Scientist: This helical site mixes greasy side chains with charged and polar ones, so a binder has to cover the former without stranding the latter away from water. The target is a bacterial long-chain fatty aldehyde decarbonylase, and the binder is a nanobody.

Target: MNALVQQDWQSFLDEVTASESKHYLWLRSLSYLEYIGYRKMVKALGYDNVNKGVYHHLTDEIQHSYMLRELAEKNFGRQKAESFSQEYQDIAEDYFQKIDGEIDAWVQKSNGAENPLYCYLLTSFIVEKRAMSVYPHYYSRLSEAPSKIIIQKIIKDESEHLSYLEGKMPLVPGFSEGQADALLAFESECFSEYLRRMQACFHRACAA

Starting nanobody: EVQLVESGGGLVQAGGSLRLSCVASGITLDDYAMAWYRQPPGNERDWVATIVYDLELYADSVKGRFTVSRDNAKNTLYLQMNSLEPEDTATYYCWDYEHSIWGQGTLVTVSS

Predicted starting complex, target first:
């Protein structure tokens, strides 16, 4: 992660965790990101293409979404700022759309055709790598045992998912170390924009 | 140049112990996430352990037998492996989540 993105990220977490309303919205936005991941996997993969590992991954994604949503409600109660839910959801959708678009284009060029499995593998790999930055940094700001236990479980699950995905990358035709770096750099730009838009969104939601 | 270099692998009998080291150069290790992975012969790379801040996480297959730790002053990540089993035979890699880099690996062979 470049120094600029890293600096913005730390500052963002400090601001978000200092405010009950922003912290609530942060948890809800994380829950929605997990929901998008689940939704995209279900849409991209047919029943016959879902092996045990993919099923496990699917189950974890929706469970993470549920746990984060419940954590927001239990720790902070329903916040007036939730009336801004459409905005943070749109920001999250835009982040995923940009990543999906880049990966879809790459897969089509490399394979000569669409391939939902390869798109799933690449998107999940990229997003899970991001998750292994997001959740540990967030964990470091937590002091309450119930919250730490939930985030700890998510970090463990993401570590296992990434191991599975790393093992599957050689199956993607044309994938190389150089392409991985390029996709990760592209994601980093998308995530920097995501954070900036979320910060502005949360600021507006809490000022209203 | 950013590098991770694993060492400490070797041949050991079942029930034995080994301590793996991963020395980082070109980056400063701190409280961010680092991990150990392993690749058994002819198989995919498996997660072993993750360390981040005060949190140590283990795959179920190694919990209670392996301990991950780090010494930031020495820029080194460790994996203490006790009660080794033949199923632990693999090339062990360290991983830096923040910089997305792997080491070159160190081979551990556990004989019956």
């Amino acid at each position: 992660m470049n120094a600029l993105v890293q600096q913005d990220w730390q500052s963002f977490l400090d601001e978000v965790t200092a405010s009950e309303s922003k912290h609530y919205l942060w948890l809800r936005s994380l829950s929605y990101l997990e929901y998008i991941g689940y939704r995209k996997m279900v849409k991209a993969l047919g029943y016959d293409n879902v092996n045990k590992g993919v099923y496990h991954h699917l189950t974890d994604e929706i469970q993470h979404s549920y746990m984060l949503r419940e954590l927001a409600e239990k720790n902070f109660g329903r916040q007036k700022a939730e009336s801004f839910s459409q905005e943070y959801q749109d920001i999250a959708e835009d982040y995923f759309q940009k990543i999906d678009g880049e990966i879809d284009a790459w897969v089509q060029k490399s394979n000569g055709a669409e391939n939902p499995l390869y798109c799933y593998l690449l998107t999940s790999f990229i997003v899970e790598k991001r998750a292994m930055s997001v959740y540990p940094h967030y964990y470091s700001r937590l002091s309450e045992a119930p919250s730490k236990i939930i985030i700890q479980k998510i970090i463990k699950d993401e570590s296992e998912h990434l191991s599975y995905l790393e093992g599957k990358m050689p199956l993607v035709p044309g994938f190389s170390e150089g392409q991985a770096d390029a996709l990760l750099a592209f994601e980093s730009e998308c995530f920097s924009e995501y954070l900036r838009r979320m910060q502005a969104c949360f600021h507006r939601a809490c000022a209203a | 140049e950013v590098q991770l270099v694993e060492s400490g692998g070797g041949l050991v009998q079942a029930g034995g112990s080994l301590r793996l080291s991963c020395v980082a150069s070109g980056i400063t290790l701190d409280d961010y996430a680092m991990a150990w992975y392993r690749q058994p012969p002819g198989n995919e790379r498996d997660w072993v352990a993750t360390i981040v801040y005060d949190l140590e996480l283990y795959a179920d297959s190694v919990k209670g037998r392996f301990t991950v730790s780090r010494d930031n002053a020495k820029n080194t990540l460790y994996l203490q492996m006790n009660s080794l089993e033949p199923e632990d035979t693999a090339t062990y890699y360290c991983w830096d989540y923040e910089h997305s880099i792997w080491g070159q690996g160190t081979l551990v062979t556990v004989s019956s």

Colleague: The structures and binding effects, however plausible, are all computed rather than measured. Numbering runs sequentially along each chain, with no antibody scheme. Every mutation is in the binder, and each design is compared with the best so far, the reference.

Scientist: Which way does V52→K, in CDR2, shift affinity?

Colleague: Downward; predicted affinity drops. V52 rests against target P136, whereas the lysine design has no reliable pose. A long, charged side chain probably suits that nonpolar ring poorly. The start remains the reference.

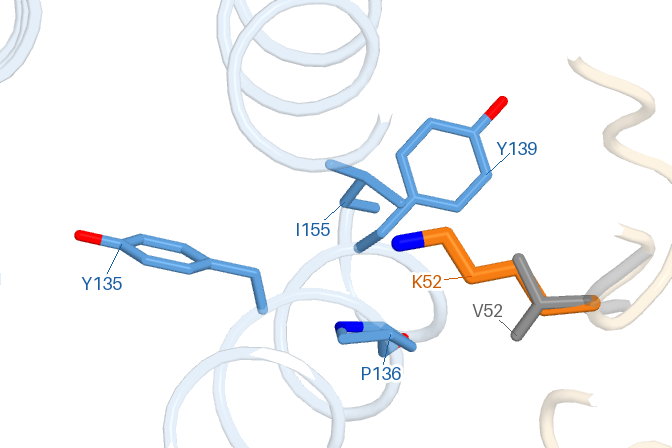
V52→K overlaid on the reference pose near target Y135, P136, Y139 and I155, with the old side chain gray, the new one orange and target residues blue. Dashes in these pictures mark polar contacts in a single prediction; the discussion ignores those that don't recur across predictions.

Scientist: What is your verdict on D96→I, Y97→Q and S100→A together, in CDR3?

Colleague: Very favourable; predicted binding rises sharply, making this the reference. The pose shifts, and I96 hydrogen-bonds through its backbone to target K129, where D96 had no steady partner. Q97 keeps the tyrosine's contact with target M132, gives up L162, and bonds with K129 through both backbone and side chain. Where S100 hardly reached the target, A100 sits against F125 and A180 and makes a backbone bond to D181. The loop seems better seated, though no single mutation can take the credit.

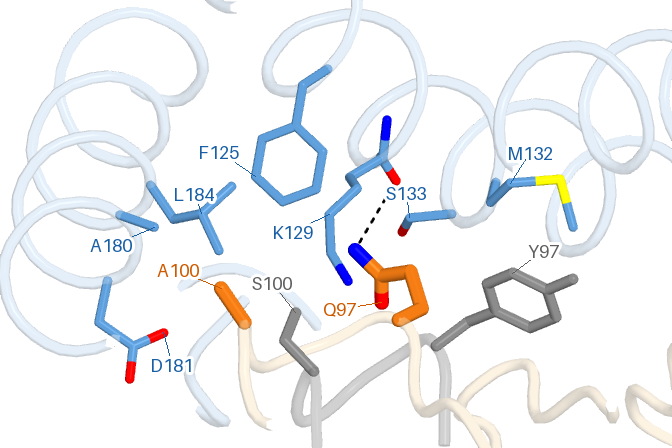
Y97→Q and S100→A among target F125, K129, M132, S133, A180, D181 and L184.

Scientist: Characterise the effect of D31→E, in CDR1, with L55→V, in CDR2.

Colleague: Very unfavourable: predicted binding suffers badly. D31 only grazes target H137, while L55 lies against target Y139 and Q152. The mutant cannot be placed with confidence. Shortening the leucine may remove useful nonpolar cover, but this pair doesn't separate the causes.

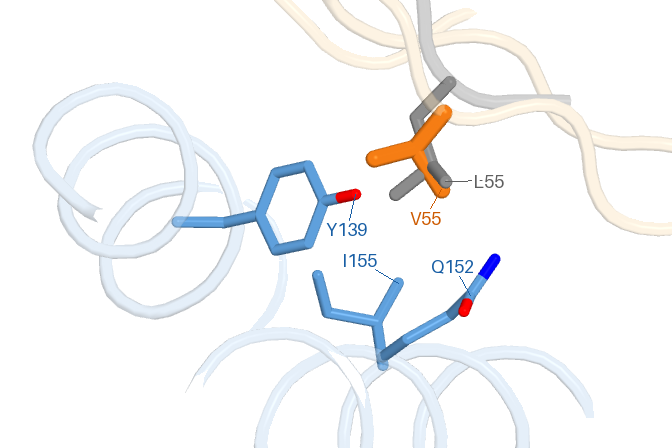
L55→V beside target Y139, Q152 and I155.

Scientist: Before I put H99→N on the order sheet, does it hurt binding?

Colleague: Yes, heavily, in the prediction. Either residue makes a backbone hydrogen bond to target K129, so the losses lie elsewhere. Binder Y37 leaves target L162, binder W95 leaves target E166, and binder Q97 loses its bond to the K129 backbone. The mutation may subtly reposition CDR3.

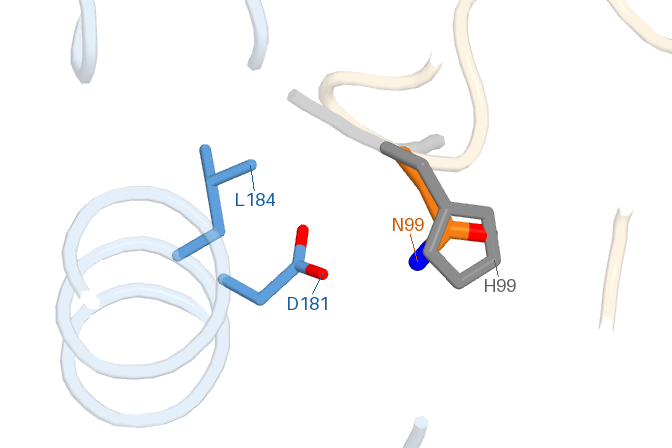
H99→N near target D181 and L184.

Scientist: Say whether Y53→S with A100→S raises binding.

Colleague: It doesn't; predicted binding falls steeply, and no dependable pose emerges. In CDR2, Y53 covers target P136, H137 and S140 and hydrogen-bonds to H137, a span serine cannot match. The other serine brings a hydroxyl to where A100 meets nonpolar target F125 and A180. Either could be costly.

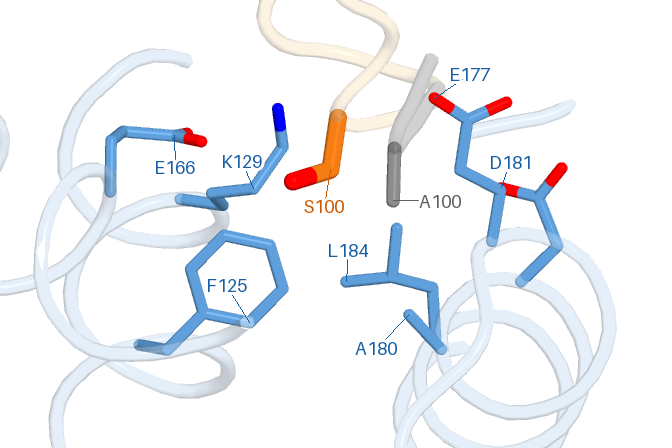
A100→S overlaid on the reference pose, with target F125, K129, E166, E177, A180, D181 and L184.

Scientist: Predict the direction for V52→T, Y58→R and H99→F.

Colleague: Far downward in modelled affinity, with the pose left uncertain. Threonine puts a hydroxyl where valine meets target P136, arginine adds positive charge where Y58 skims target K156, and phenylalanine replaces a histidine whose backbone bonds to target K129. I can't apportion the blame.

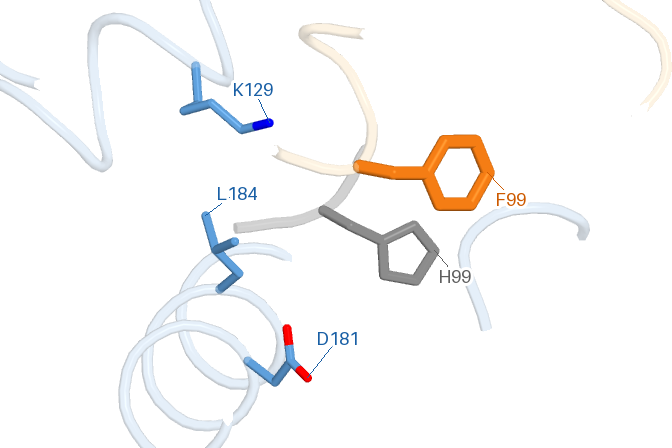
H99→F near target K129, D181 and L184.

Scientist: How would you judge E98→A together with H99→N?

Colleague: Favourable; predicted binding goes up, and both enter the reference. E98 only brushes target L184, A98 brushes that and target M1, and N99 keeps the backbone bond to target K129. Since H99→N alone scores poorly, E98→A makes the difference in this pairing. Shedding a charge beside a leucine might help, but the contacts don't explain the gain.

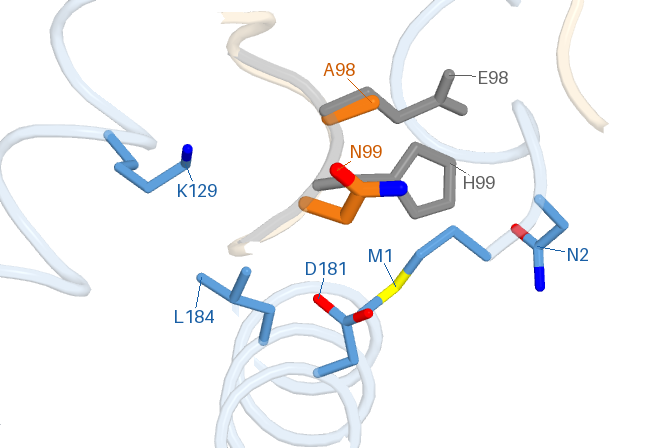
E98→A and H99→N with target M1, N2, K129, D181 and L184.

Scientist: Describe the effect of Y32→H, in CDR1, with T50→N and V52→Y, in CDR2.

Colleague: Strongly unfavourable: computed binding suffers, and there is no trustworthy pose. Y32 is marginal, near target Q6, but T50 hydrogen-bonds to target S159 and V52 meets target P136. Asparagine may misplace that bond, and tyrosine may crowd the proline.

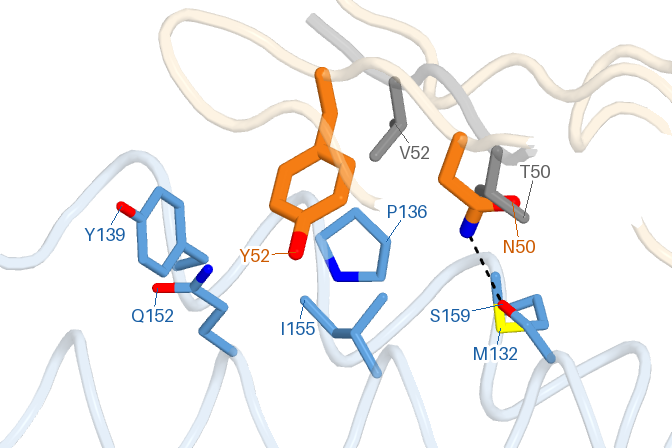
V52→Y and T50→N among target M132, P136, Y139, Q152, I155 and S159.

Scientist: If I order Y53→H with Q97→L, does binding suffer?

Colleague: Yes, by a large predicted margin. H53 only just reaches target S140, giving up the tyrosine's hold on P136 and H137. L97 retains contact with target M132 and its own backbone bond to K129, but has no amide to bond to the K129 backbone. The pose shifts, and binder I96 loses its bond to K129 too.

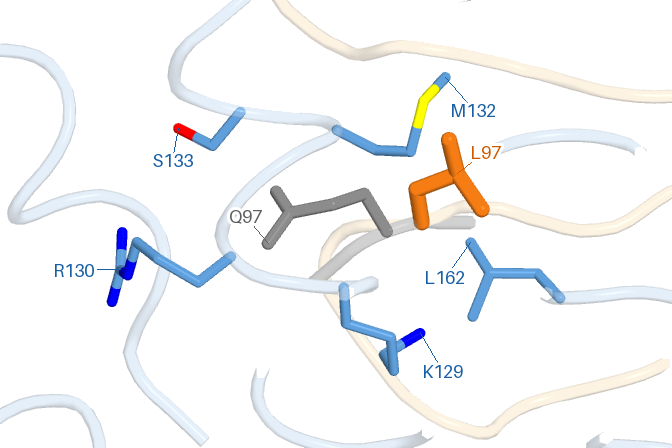
Q97→L beside target K129, R130, M132, S133 and L162.

Scientist: Do I96→D and Q97→Y raise binding?

Colleague: They don't; predicted binding is much lower, with no convincing pose. Both restore starting residues at positions that now hydrogen-bond to target K129. Aspartate might seem a natural partner for lysine, but the bond from 96 uses the backbone, so loop shape may matter more than charge.

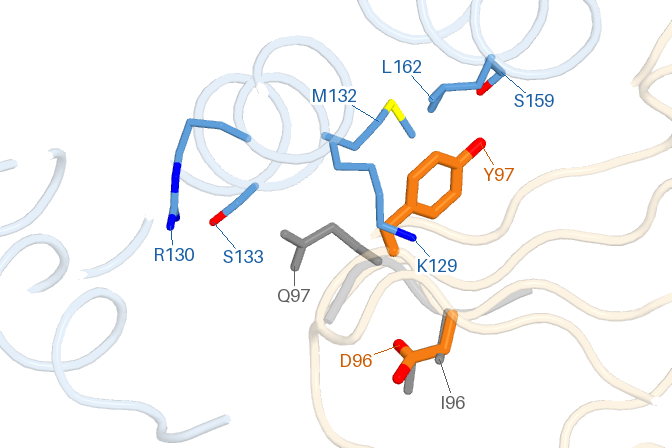
I96→D and Q97→Y overlaid on the reference pose, with target K129, R130, M132, S133, S159 and L162.

Scientist: Where does V52→A move affinity?

Colleague: Upward; affinity likely rises, and this becomes the reference. Alanine touches target P136 just as valine does, so no new contact explains it. I infer that space is tight, and a lone methyl lets CDR2 settle more comfortably.

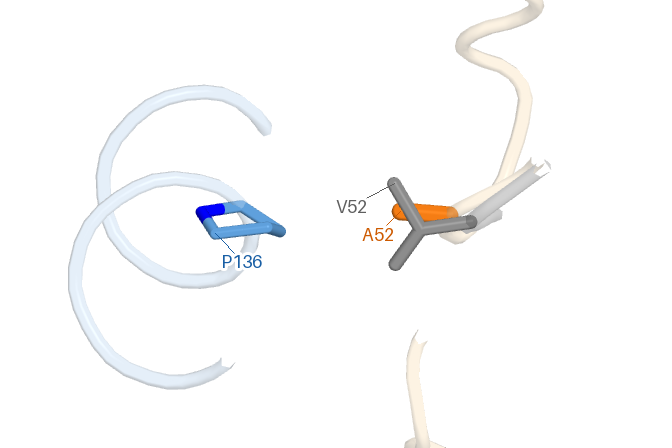
V52→A against target P136.

Scientist: What verdict would you give L55→I with A100→Y?

Colleague: Neutral; predicted binding is about flat, so the reference stays. I55 keeps target Y139 but loses Q152 and I155. Y100 preserves the alanine's contacts, extends to target E166, M169, F175 and E177, and hydrogen-bonds to the E166 backbone. Meanwhile, binder W47 and W102 lose backbone bonds, and binder R45 gains one. Gains and losses may cancel.

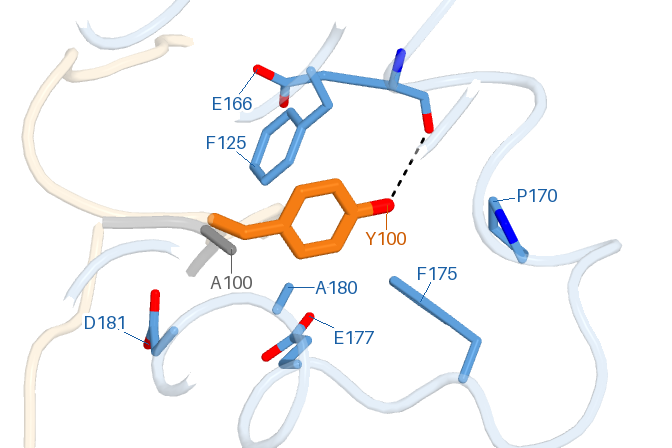
A100→Y among target F125, E166, P170, F175, E177, A180 and D181.

Scientist: Characterise Y53→P, Q97→Y and A100→S as a set.

Colleague: Very unfavourable: modelled binding drops a long way. P53 abandons target P136 and H137 and scarcely meets S140. Y97 gains target L162 and a hydrogen bond to S159, but loses S133 and the bond to the K129 backbone. S100 hydrogen-bonds to target D181 but leaves F125 and A180. The new polar contacts apparently cannot repay the losses.

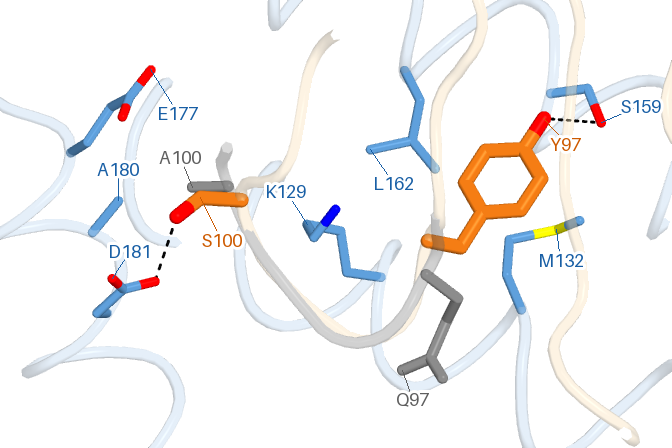
Q97→Y and A100→S with target K129, M132, S159, L162, E177, A180 and D181.

Scientist: Would ordering D31→S, L55→I and A98→W cost me binding?

Colleague: Yes, a great deal by prediction, and the pose is unresolved. In the reference, D31 hydrogen-bonds to target Q6, L55 spans target Y139, Q152 and I155, and A98 lies just by target L184. L55→I is tolerated alongside Y100, so the shorter serine or bulky tryptophan may be responsible, though the isoleucine isn't cleared.

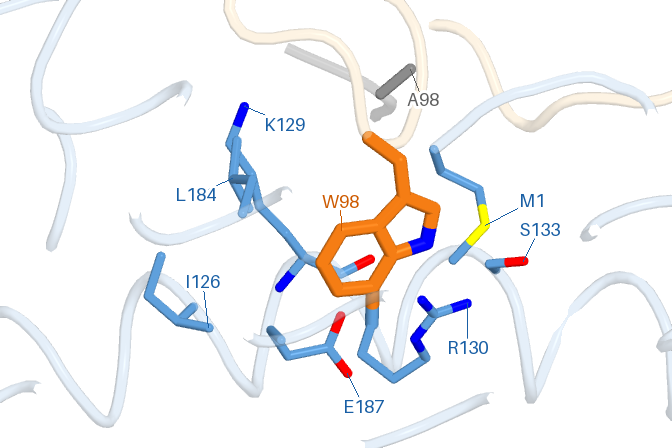
A98→W near target M1, I126, K129, R130, S133, L184 and E187.

Scientist: Say whether L55→V alone raises binding.

Colleague: It doesn't; it sharply lowers predicted binding and leaves no credible pose. Here the cause is isolated. Valine is still hydrophobic, but it is shorter and branches beside the backbone, so it probably cannot reach across target Y139, Q152 and I155 as leucine does.

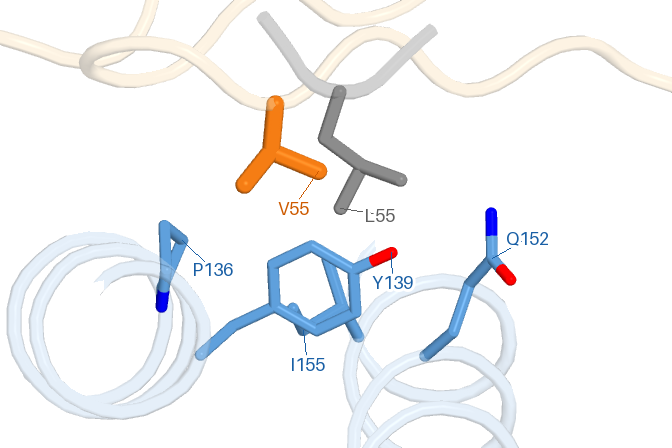
L55→V with target P136, Y139, Q152 and I155.

Scientist: Which direction does A52→I take affinity?

Colleague: Steeply downward, as modelled. Alanine fits against target P136, while the isoleucine design finds no reliable placement. Isoleucine is nonpolar too, which points to size as the problem and agrees with alanine outdoing valine and lysine faring poorly.

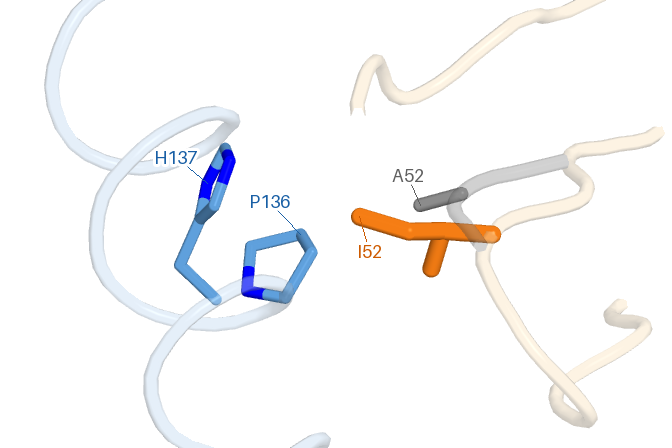
A52→I beside target P136 and H137.

Scientist: And your verdict on Q97→G?

Colleague: Very unfavourable; predicted binding goes down. Glycine loses the hydrogen bonds with target K129 and the contacts with M132 and S133. Binder A33 picks up M132, evidently without compensating. Glutamine probably both fills this spot and steadies the loop, whereas glycine adds flexibility.

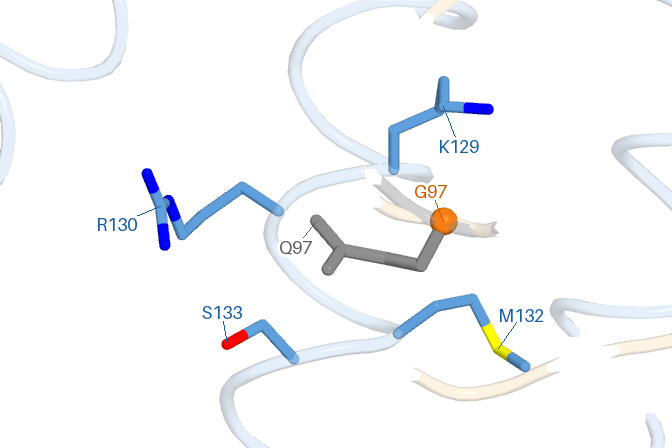
Q97→G near target K129, R130, M132 and S133.

Scientist: What is the effect of A33→N, in CDR1, with I101→F, in CDR3?

Colleague: Strongly unfavourable: predicted binding suffers. A33 hardly engages target M132, whereas N33 hydrogen-bonds to its backbone and meets P136. F101 adds target F125 and A180 to the isoleucine's contact with E177. Yet binder Y37 loses target L162, binder L55 loses target I155, and binder I96 loses its bond to target K129. The larger side chains may pry their neighbours loose.

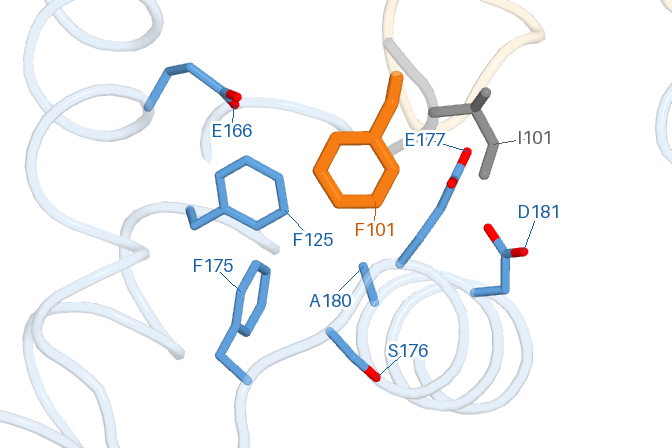
I101→F among target F125, E166, F175, S176, E177, A180 and D181.

Scientist: Which design comes out best overall?

Colleague: The one carrying V52→A, D96→I, Y97→Q, E98→A, H99→N and S100→A. Its modelled interface is confident, and it is predicted to bind far better than the start.

Final nanobody: EVQLVESGGGLVQAGGSLRLSCVASGITLDDYAMAWYRQPPGNERDWVATIAYDLELYADSVKGRFTVSRDNAKNTLYLQMNSLEPEDTATYYCWIQANAIWGQGTLVTVSS

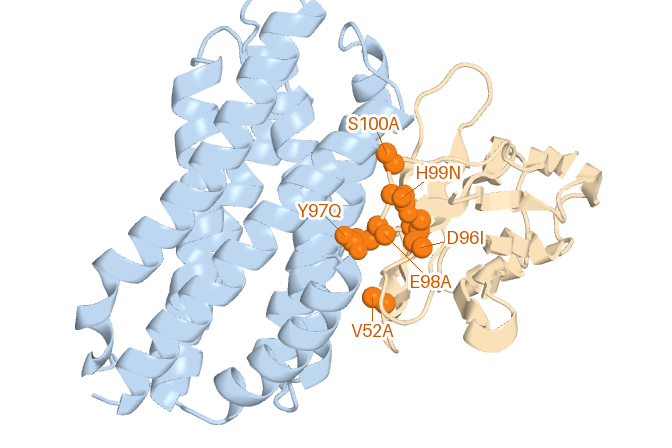
The whole final complex, with the target pale blue, the binder pale orange and side chains that differ from the start as orange spheres.

Scientist: So what does this target want from a binder?

Colleague: The predictions favour a CDR3 whose backbone bonds to target K129 from positions 96, 97 and 99, with glutamine at 97 adding a side-chain bond and covering target M132. Alanine suits 98, and asparagine at 99 is favoured only alongside it. At 100, alanine meets target F125 and A180. Tyrosine there breaks even when paired with I55, while serine appears only in weaker designs.

In CDR2, they favour a tiny nonpolar residue at 52 against target P136, tyrosine at 53 across P136, H137 and S140, and leucine at 55 reaching Y139, Q152 and I155. Binder Y37, W47, T50, L57, W95 and W102 line the target helix from Q152 to E166, and binder D60 forms a salt bridge with target K156. Of those, only T50 is varied, and never alone, so their roles rest on the modelled contacts.

The predictions argue against bulk at 52, valine at 55, glycine at 97, and mutations that gain local contacts while loosening CDR2 or the hydrogen bonds with target K129.